Side-chain swaps in an antibody Fv against trafficking particle complex subunit 6B

The target is subunit 6B of the trafficking particle complex from the rotifer Brachionus plicatilis, possibly represented here by a single domain. Its sequence is: MVPDTYRFTDEIGIMKYVCKELWTSMFSKQIDNLRTNNSGIFVLQDNNFKILSQISDDPNSATTLYYVSFICGMLKGVVSNLGYPNTVTFDIKSTPCCKFQINMSSALVKSSK

The site spans a helical stretch (E11, I12, K16, C19, K20), strand residues (D32 to T36, I41, V43, Q45, K99) and nearby loops (Q30, I31, N37, N38, N47, K93, S94, C97). All structures and effects on binding described here are computed, and none comes from a laboratory measurement.

The binder is an antibody Fv, which starts as: VH: EVQLVESGGGLVQPGGSLRLSCAASGFTLNYYNIHWVRQAPGKGLEWVASIQYLLDNAYYADSVKGRFTISADTSKNTAYLQMNSLRAEDTAVYYCAREDSDPPLTPAYWGQGTLVTVSS VL: DIQMTQSPSSLSASVGDRVTITCRASQSIVDELAWYQQKPGKAPKLLIYSASSLLSGVPSRFSGSRSGTDFTLTISSLQPEDFATYYCQQEFSNPRTFGQGTKVEIK

Heavy-chain residues carry the prefix H:, light-chain residues L:, and target residues no prefix. Numbering runs sequentially along each chain and follows no antibody scheme. Each variant is built on the current lead and compared with it. The first lead is the starting design, which cannot be placed on the target with confidence.

Following H:L55→F in CDR-H2, the complex shows impaired predicted binding. Neither leucine nor the larger aromatic ring yields a reliable binding mode, so no contact can be cited to explain the loss. Leucine stays.

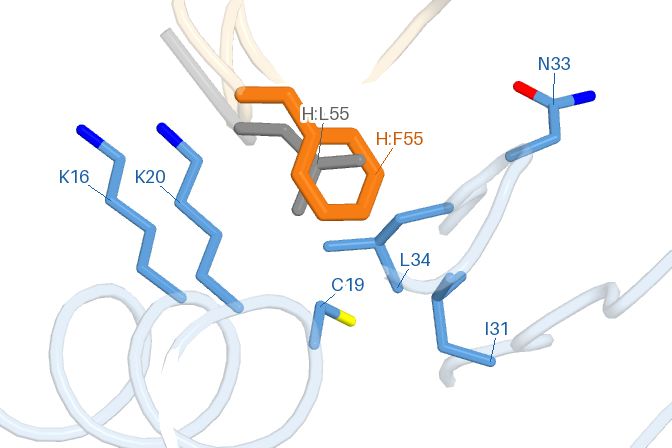
H:L55→F near target K16, C19, K20 and L34, with the old side chain in gray, the new one in orange and target residues in blue. Dashes in these pictures mark polar contacts in a single prediction; the discussion ignores those that don't recur across predictions.

The swap H:S101→L in CDR-H3 is expected to strengthen the complex. With serine the placement is uncertain, whereas leucine settles against R35, T36, N37, I41 and V43. The two aliphatic residues and the hydrocarbon stem of R35 offer a nonpolar surface that a small hydroxyl side chain would cover poorly. This variant becomes the current lead.

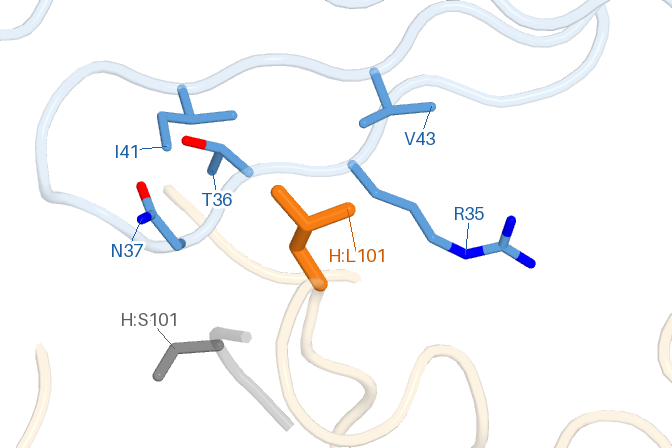
H:S101→L beside R35, T36, N37, I41 and V43, with the old binder laid onto the new pose.

With H:Q52→S in CDR-H2, predicted affinity falls far below that of the lead. Glutamine hydrogen-bonds to N33 and to the backbone of D32, and with serine the model no longer places the binder reliably. Serine is also polar but probably too short to reach these partners, so glutamine is kept.

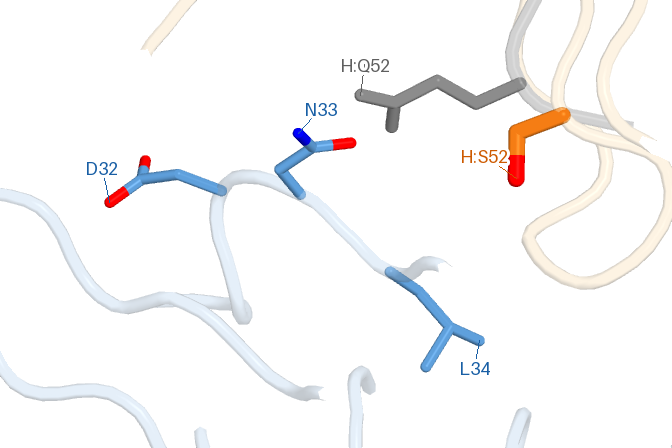
H:Q52→S beside target D32, N33 and L34.

Following H:P104→E in CDR-H3, modelled binding improves. Neither residue touches the target consistently, and the neighboring H:L105 loses its contact with R35, so the contacts do not account for the gain. Removing a proline may let the loop relax, or an added negative charge may suit a site rich in basic residues. The swap is carried forward.

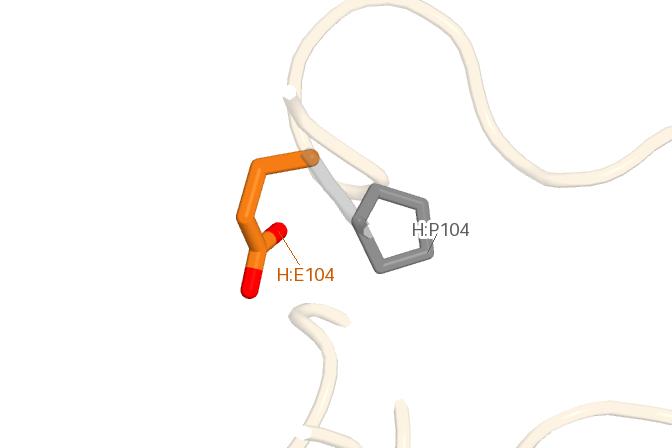
H:P104→E, with the old binder laid onto the new pose and no target residue close enough to be drawn.

The swap H:L101→N is expected to weaken the complex. Leucine lies against R35, T36, N37 and V43, while asparagine keeps only R35. The salt bridge from H:E99 to R35 and the contact of L:F92 with C97 also disappear, as does a close approach between the like charges of L:R96 and R35. Since the two side chains are similar in size, nonpolar character seems to be what this position needs. The lead keeps leucine.

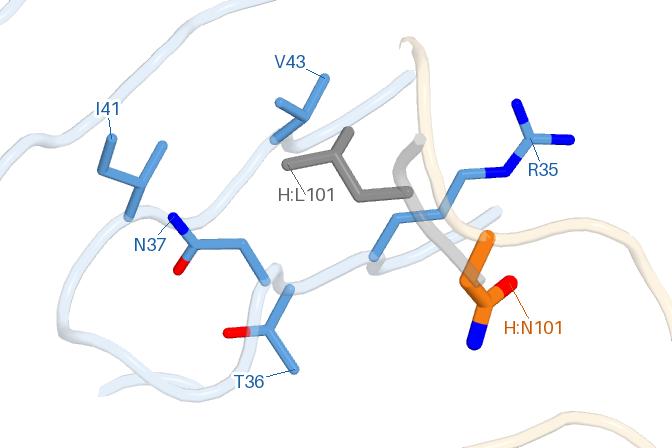
H:L101→N beside R35, T36, N37, I41 and V43.

For H:Y31→F + L:F92→L, in CDR-H1 and CDR-L3, computed affinity diminishes. Phenylalanine at H:31 still rests on I12, T36 and N38 but lacks the hydroxyl for tyrosine's hydrogen bond to E11. Leucine at L:92 keeps the packing and backbone hydrogen bond with N47, gives up C97 and adds a backbone hydrogen bond to Q45. This variant alone cannot apportion the loss, and the pair is dropped.

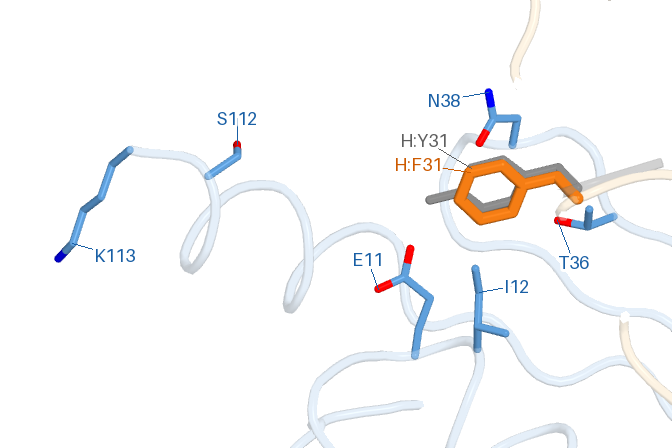
H:Y31→F beside E11, I12, T36 and N38.

Following H:P107→M in CDR-H3, predicted binding is impaired. Neither residue has a stable contact with the target, and new contacts elsewhere, H:Y32 with N38 and H:L105 with R35, do not explain a loss. This proline may help to hold the loop's shape, and it remains.

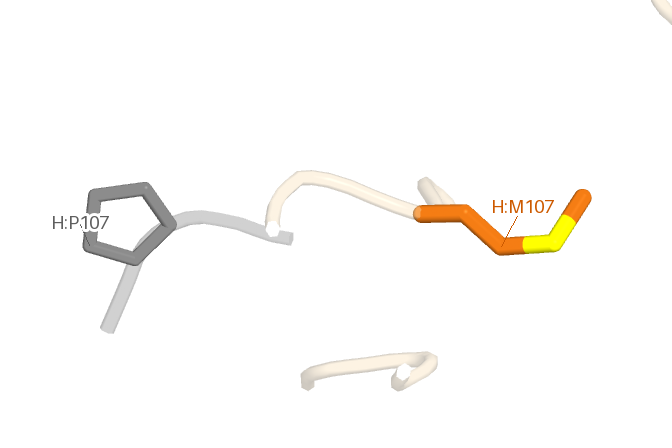
H:P107→M, with the old binder laid onto the new pose and no target residue near enough to appear.

The pair H:D56→W + H:D100→G, in CDR-H2 and CDR-H3, is expected to weaken the complex. Tryptophan still lies against K16 but cannot form the aspartate's salt bridge, while position H:100 only grazes R35 and T36 with either residue. H:L55 gains contact with K20, and H:L101 gains contact with I41 and a backbone hydrogen bond to T36, yet these do not compensate. The lost charge pair is a plausible cause, although glycine could also loosen CDR-H3. Neither swap is kept.

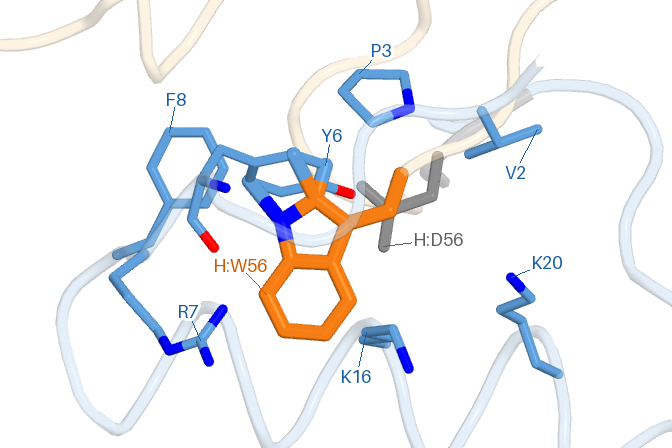
H:D56→W with nearby target residues including Y6, F8, K16 and K20.

With L:E32→T in CDR-L1, predicted affinity drops sharply. Glutamate forms a salt bridge with K99, whereas the short, neutral threonine makes no lasting contact. The adjacent bridge from L:D31 to K93 is lost too, which suggests that the glutamate helps to position the loop. The lead is unchanged.

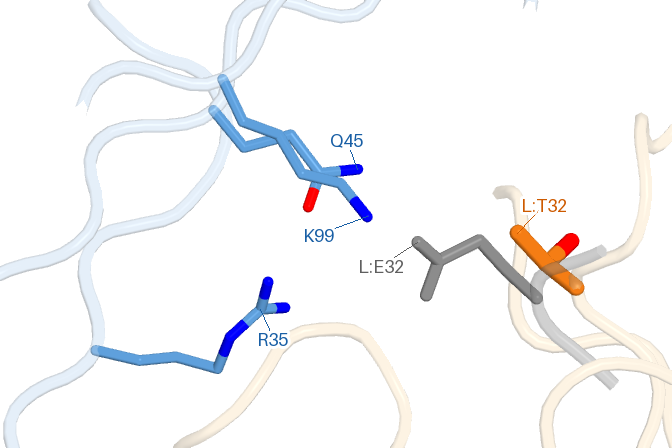
L:E32→T near R35, Q45 and K99.

Following L:F92→L on its own, modelled binding improves. As in the earlier pair, leucine stays engaged with N47, leaves C97 and gains a backbone hydrogen bond to Q45. The smaller side chain may let the main chain approach the target strand more closely. Because the same lead fares worse when H:Y31→F is included, that swap is the likely source of the earlier loss. The variant with L:L92 becomes the current lead.

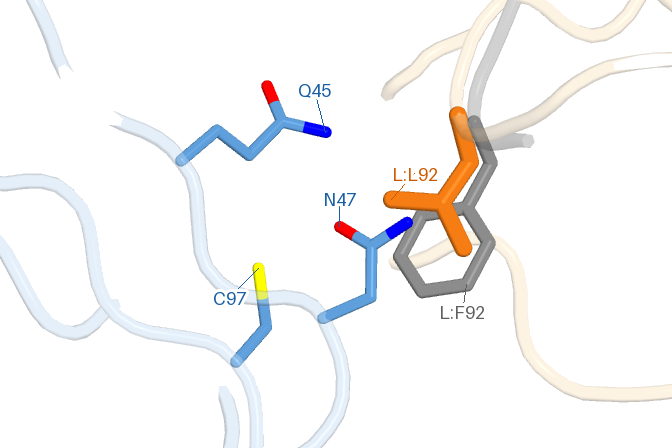
L:F92→L beside Q45, N47 and C97.

The swap L:E32→F is expected to weaken the complex greatly. The ring lies against S94, C97 and K99, but the salt bridge to K99 is gone, along with the L:D31 bridge to K93 and the L:L92 backbone bond to Q45. Added packing appears to be a poor substitute for charge pairing here, and glutamate stays.

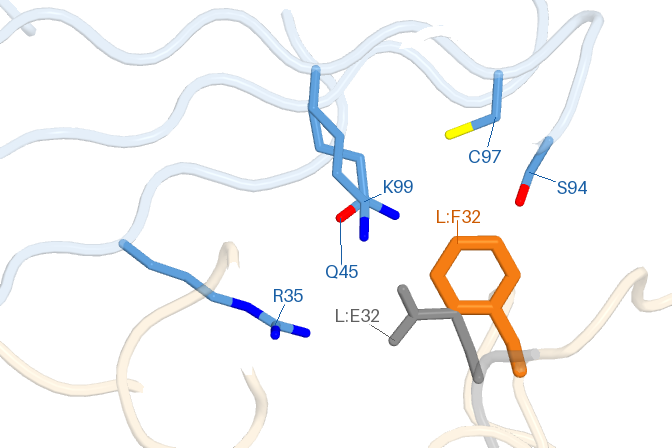
L:E32→F among R35, Q45, S94, C97 and K99.

For H:Y53→L + H:L105→A, in CDR-H2 and CDR-H3, computed affinity rises above that of the lead. Tyrosine only brushes K16, its replacement has no persistent contact, and neither residue at H:105 has one. The contacts therefore leave the gain unexplained. Trimming bulk may ease the fit of the loops, but neither swap can be credited separately. Both pass into the lead.

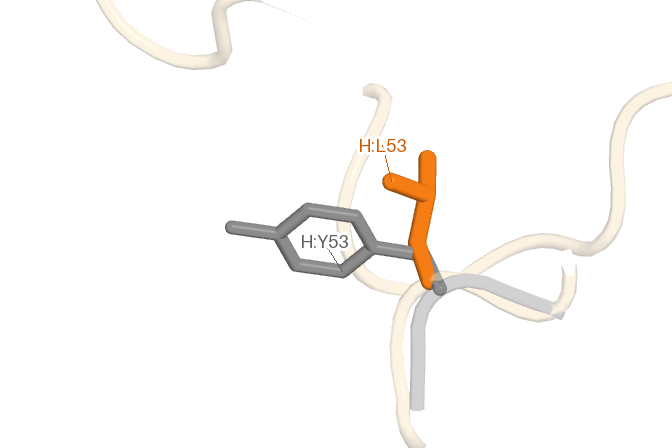
H:Y53→L, with no target residue within drawing range.

Following L:E32→F on this new lead, predicted binding is impaired, though less severely than before. The glutamate now bridges both R35 and K99, and phenylalanine exchanges these bridges for packing on Q45, C97 and K99. The L:D31 bridge to K93 again breaks. Both a small polar residue and a large aromatic one thus fall short, pointing to the negative charge as the useful feature. The swap is discarded.

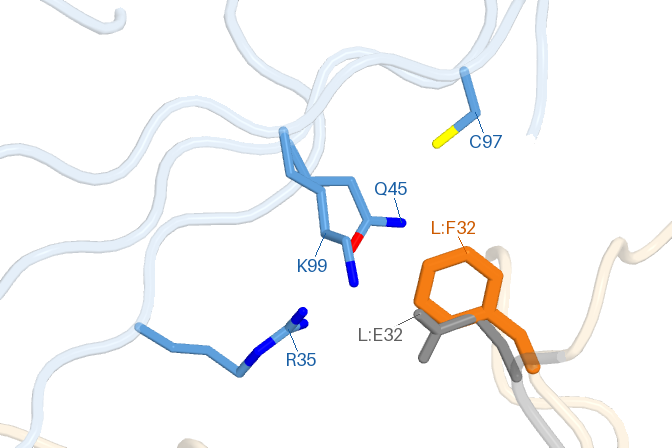
L:E32→F beside R35, Q45, C97 and K99.

The pair H:I34→M + H:L101→N is expected to weaken the complex. Position H:34, in CDR-H1, makes no regular target contact with either residue. Asparagine at H:101 trades all of leucine's packing for a hydrogen bond to the T36 backbone, and H:E99 loses its hold on N33 and R35. A new bridge from H:E104 to K99 and the departure of L:R96 from R35 do not make up the difference. The result agrees with that for H:L101→N alone, leaving the methionine's role unknown, and the pair is not kept.

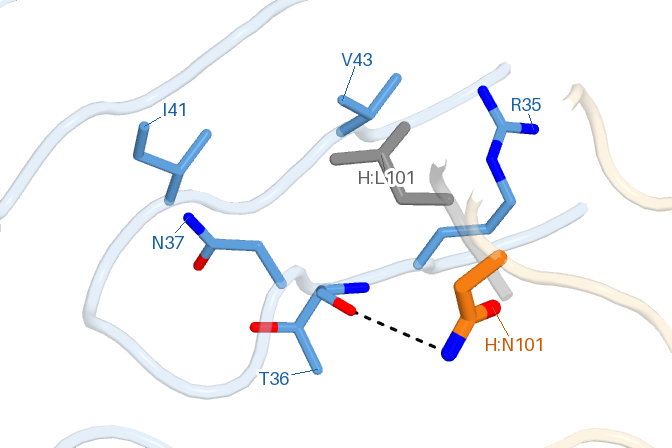
H:L101→N near R35, T36, N37, I41 and V43.

With H:N33→S in CDR-H1, predicted affinity is far lower. The binder's asparagine hydrogen-bonds to the target's own N33, while serine makes no dependable contact, and a new contact between L:V30 and K93 does not offset this. As at H:52, shortening an amide to a hydroxyl seems to leave the partner out of reach. Asparagine is retained.

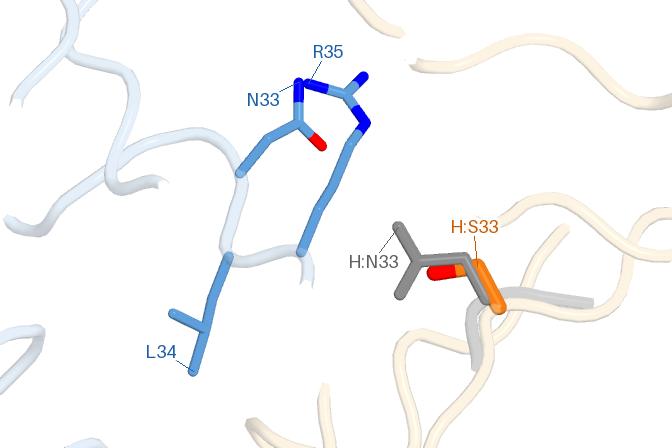
H:N33→S beside target N33, L34 and R35.

Following H:N30→K in CDR-H1, modelled binding is essentially unchanged. Asparagine only skims I12 and lysine has no settled contact, as would be expected at the rim of an interface. The lead stays as it is.

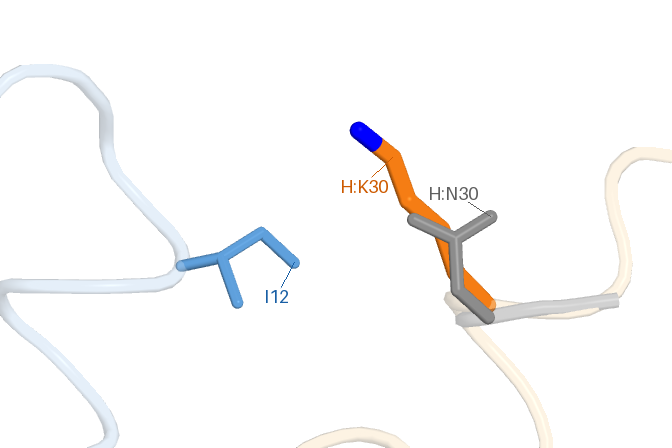
H:N30→K near target I12.

The swap H:A58→T in CDR-H2 is expected to leave the complex about as strong as before. Neither residue engages the target, and a contact gained between L:V30 and K93 brings no clear benefit. The swap is not adopted.

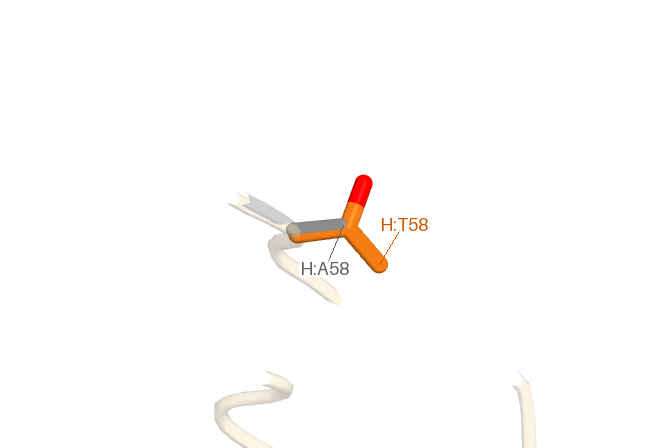
H:A58→T, with no target residue close enough to be shown.

The best design overall carries H:S101→L + H:P104→E + L:F92→L + H:Y53→L + H:L105→A. It has a confidently modelled interface and is predicted to bind far better than the starting design. Its sequence is: VH: EVQLVESGGGLVQPGGSLRLSCAASGFTLNYYNIHWVRQAPGKGLEWVASIQLLLDNAYYADSVKGRFTISADTSKNTAYLQMNSLRAEDTAVYYCAREDLDPEATPAYWGQGTLVTVSS VL: DIQMTQSPSSLSASVGDRVTITCRASQSIVDELAWYQQKPGKAPKLLIYSASSLLSGVPSRFSGSRSGTDFTLTISSLQPEDFATYYCQQELSNPRTFGQGTKVEIK

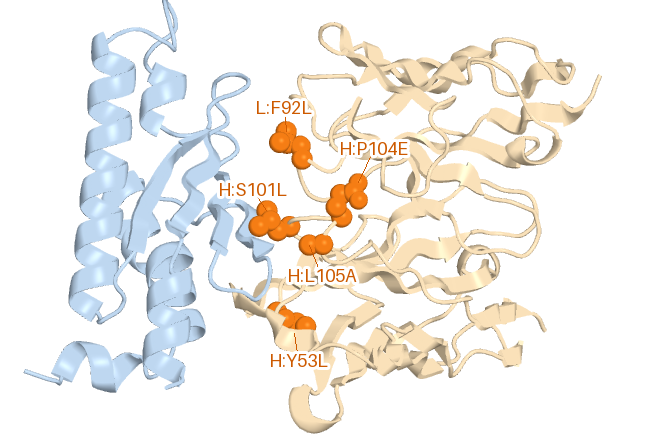
The final complex, with the target in pale blue, the binder in pale orange and the side chains that differ from the start as orange spheres.

Against this target, the predictions favor a nonpolar anchor supported by amides and acids. Leucine at H:101 covers R35, T36, N37 and V43, and the amides of H:N33 and H:Q52 hydrogen-bond to target N33, with the glutamine also reaching the D32 backbone. Glutamate at L:32 pairs with R35 and K99, accompanied by bridges from L:D31 to K93, H:E99 to R35 and H:D56 to K16, although those three acids are not tested singly. Leucine is preferred to phenylalanine at L:92, where the backbone bonds to Q45 and N47. Tyrosine appears preferable at H:31, over I12, T36 and N38, even though its bond to E11 is not evident in the final model. H:L54 and H:L55 cover L34 and, respectively, I12 and C19, while H:N57 bonds to K20 and Q30.

The predictions argue against a polar residue at H:101, serine in place of the amides at H:33 and H:52, and loss of the charge at L:32, even in exchange for more packing. Away from direct contact they favor glutamate at H:104, proline at H:107 and the smaller pair of H:L53 and H:A105, for reasons the contacts do not reveal, and they are indifferent to the swaps tried at H:30 and H:58.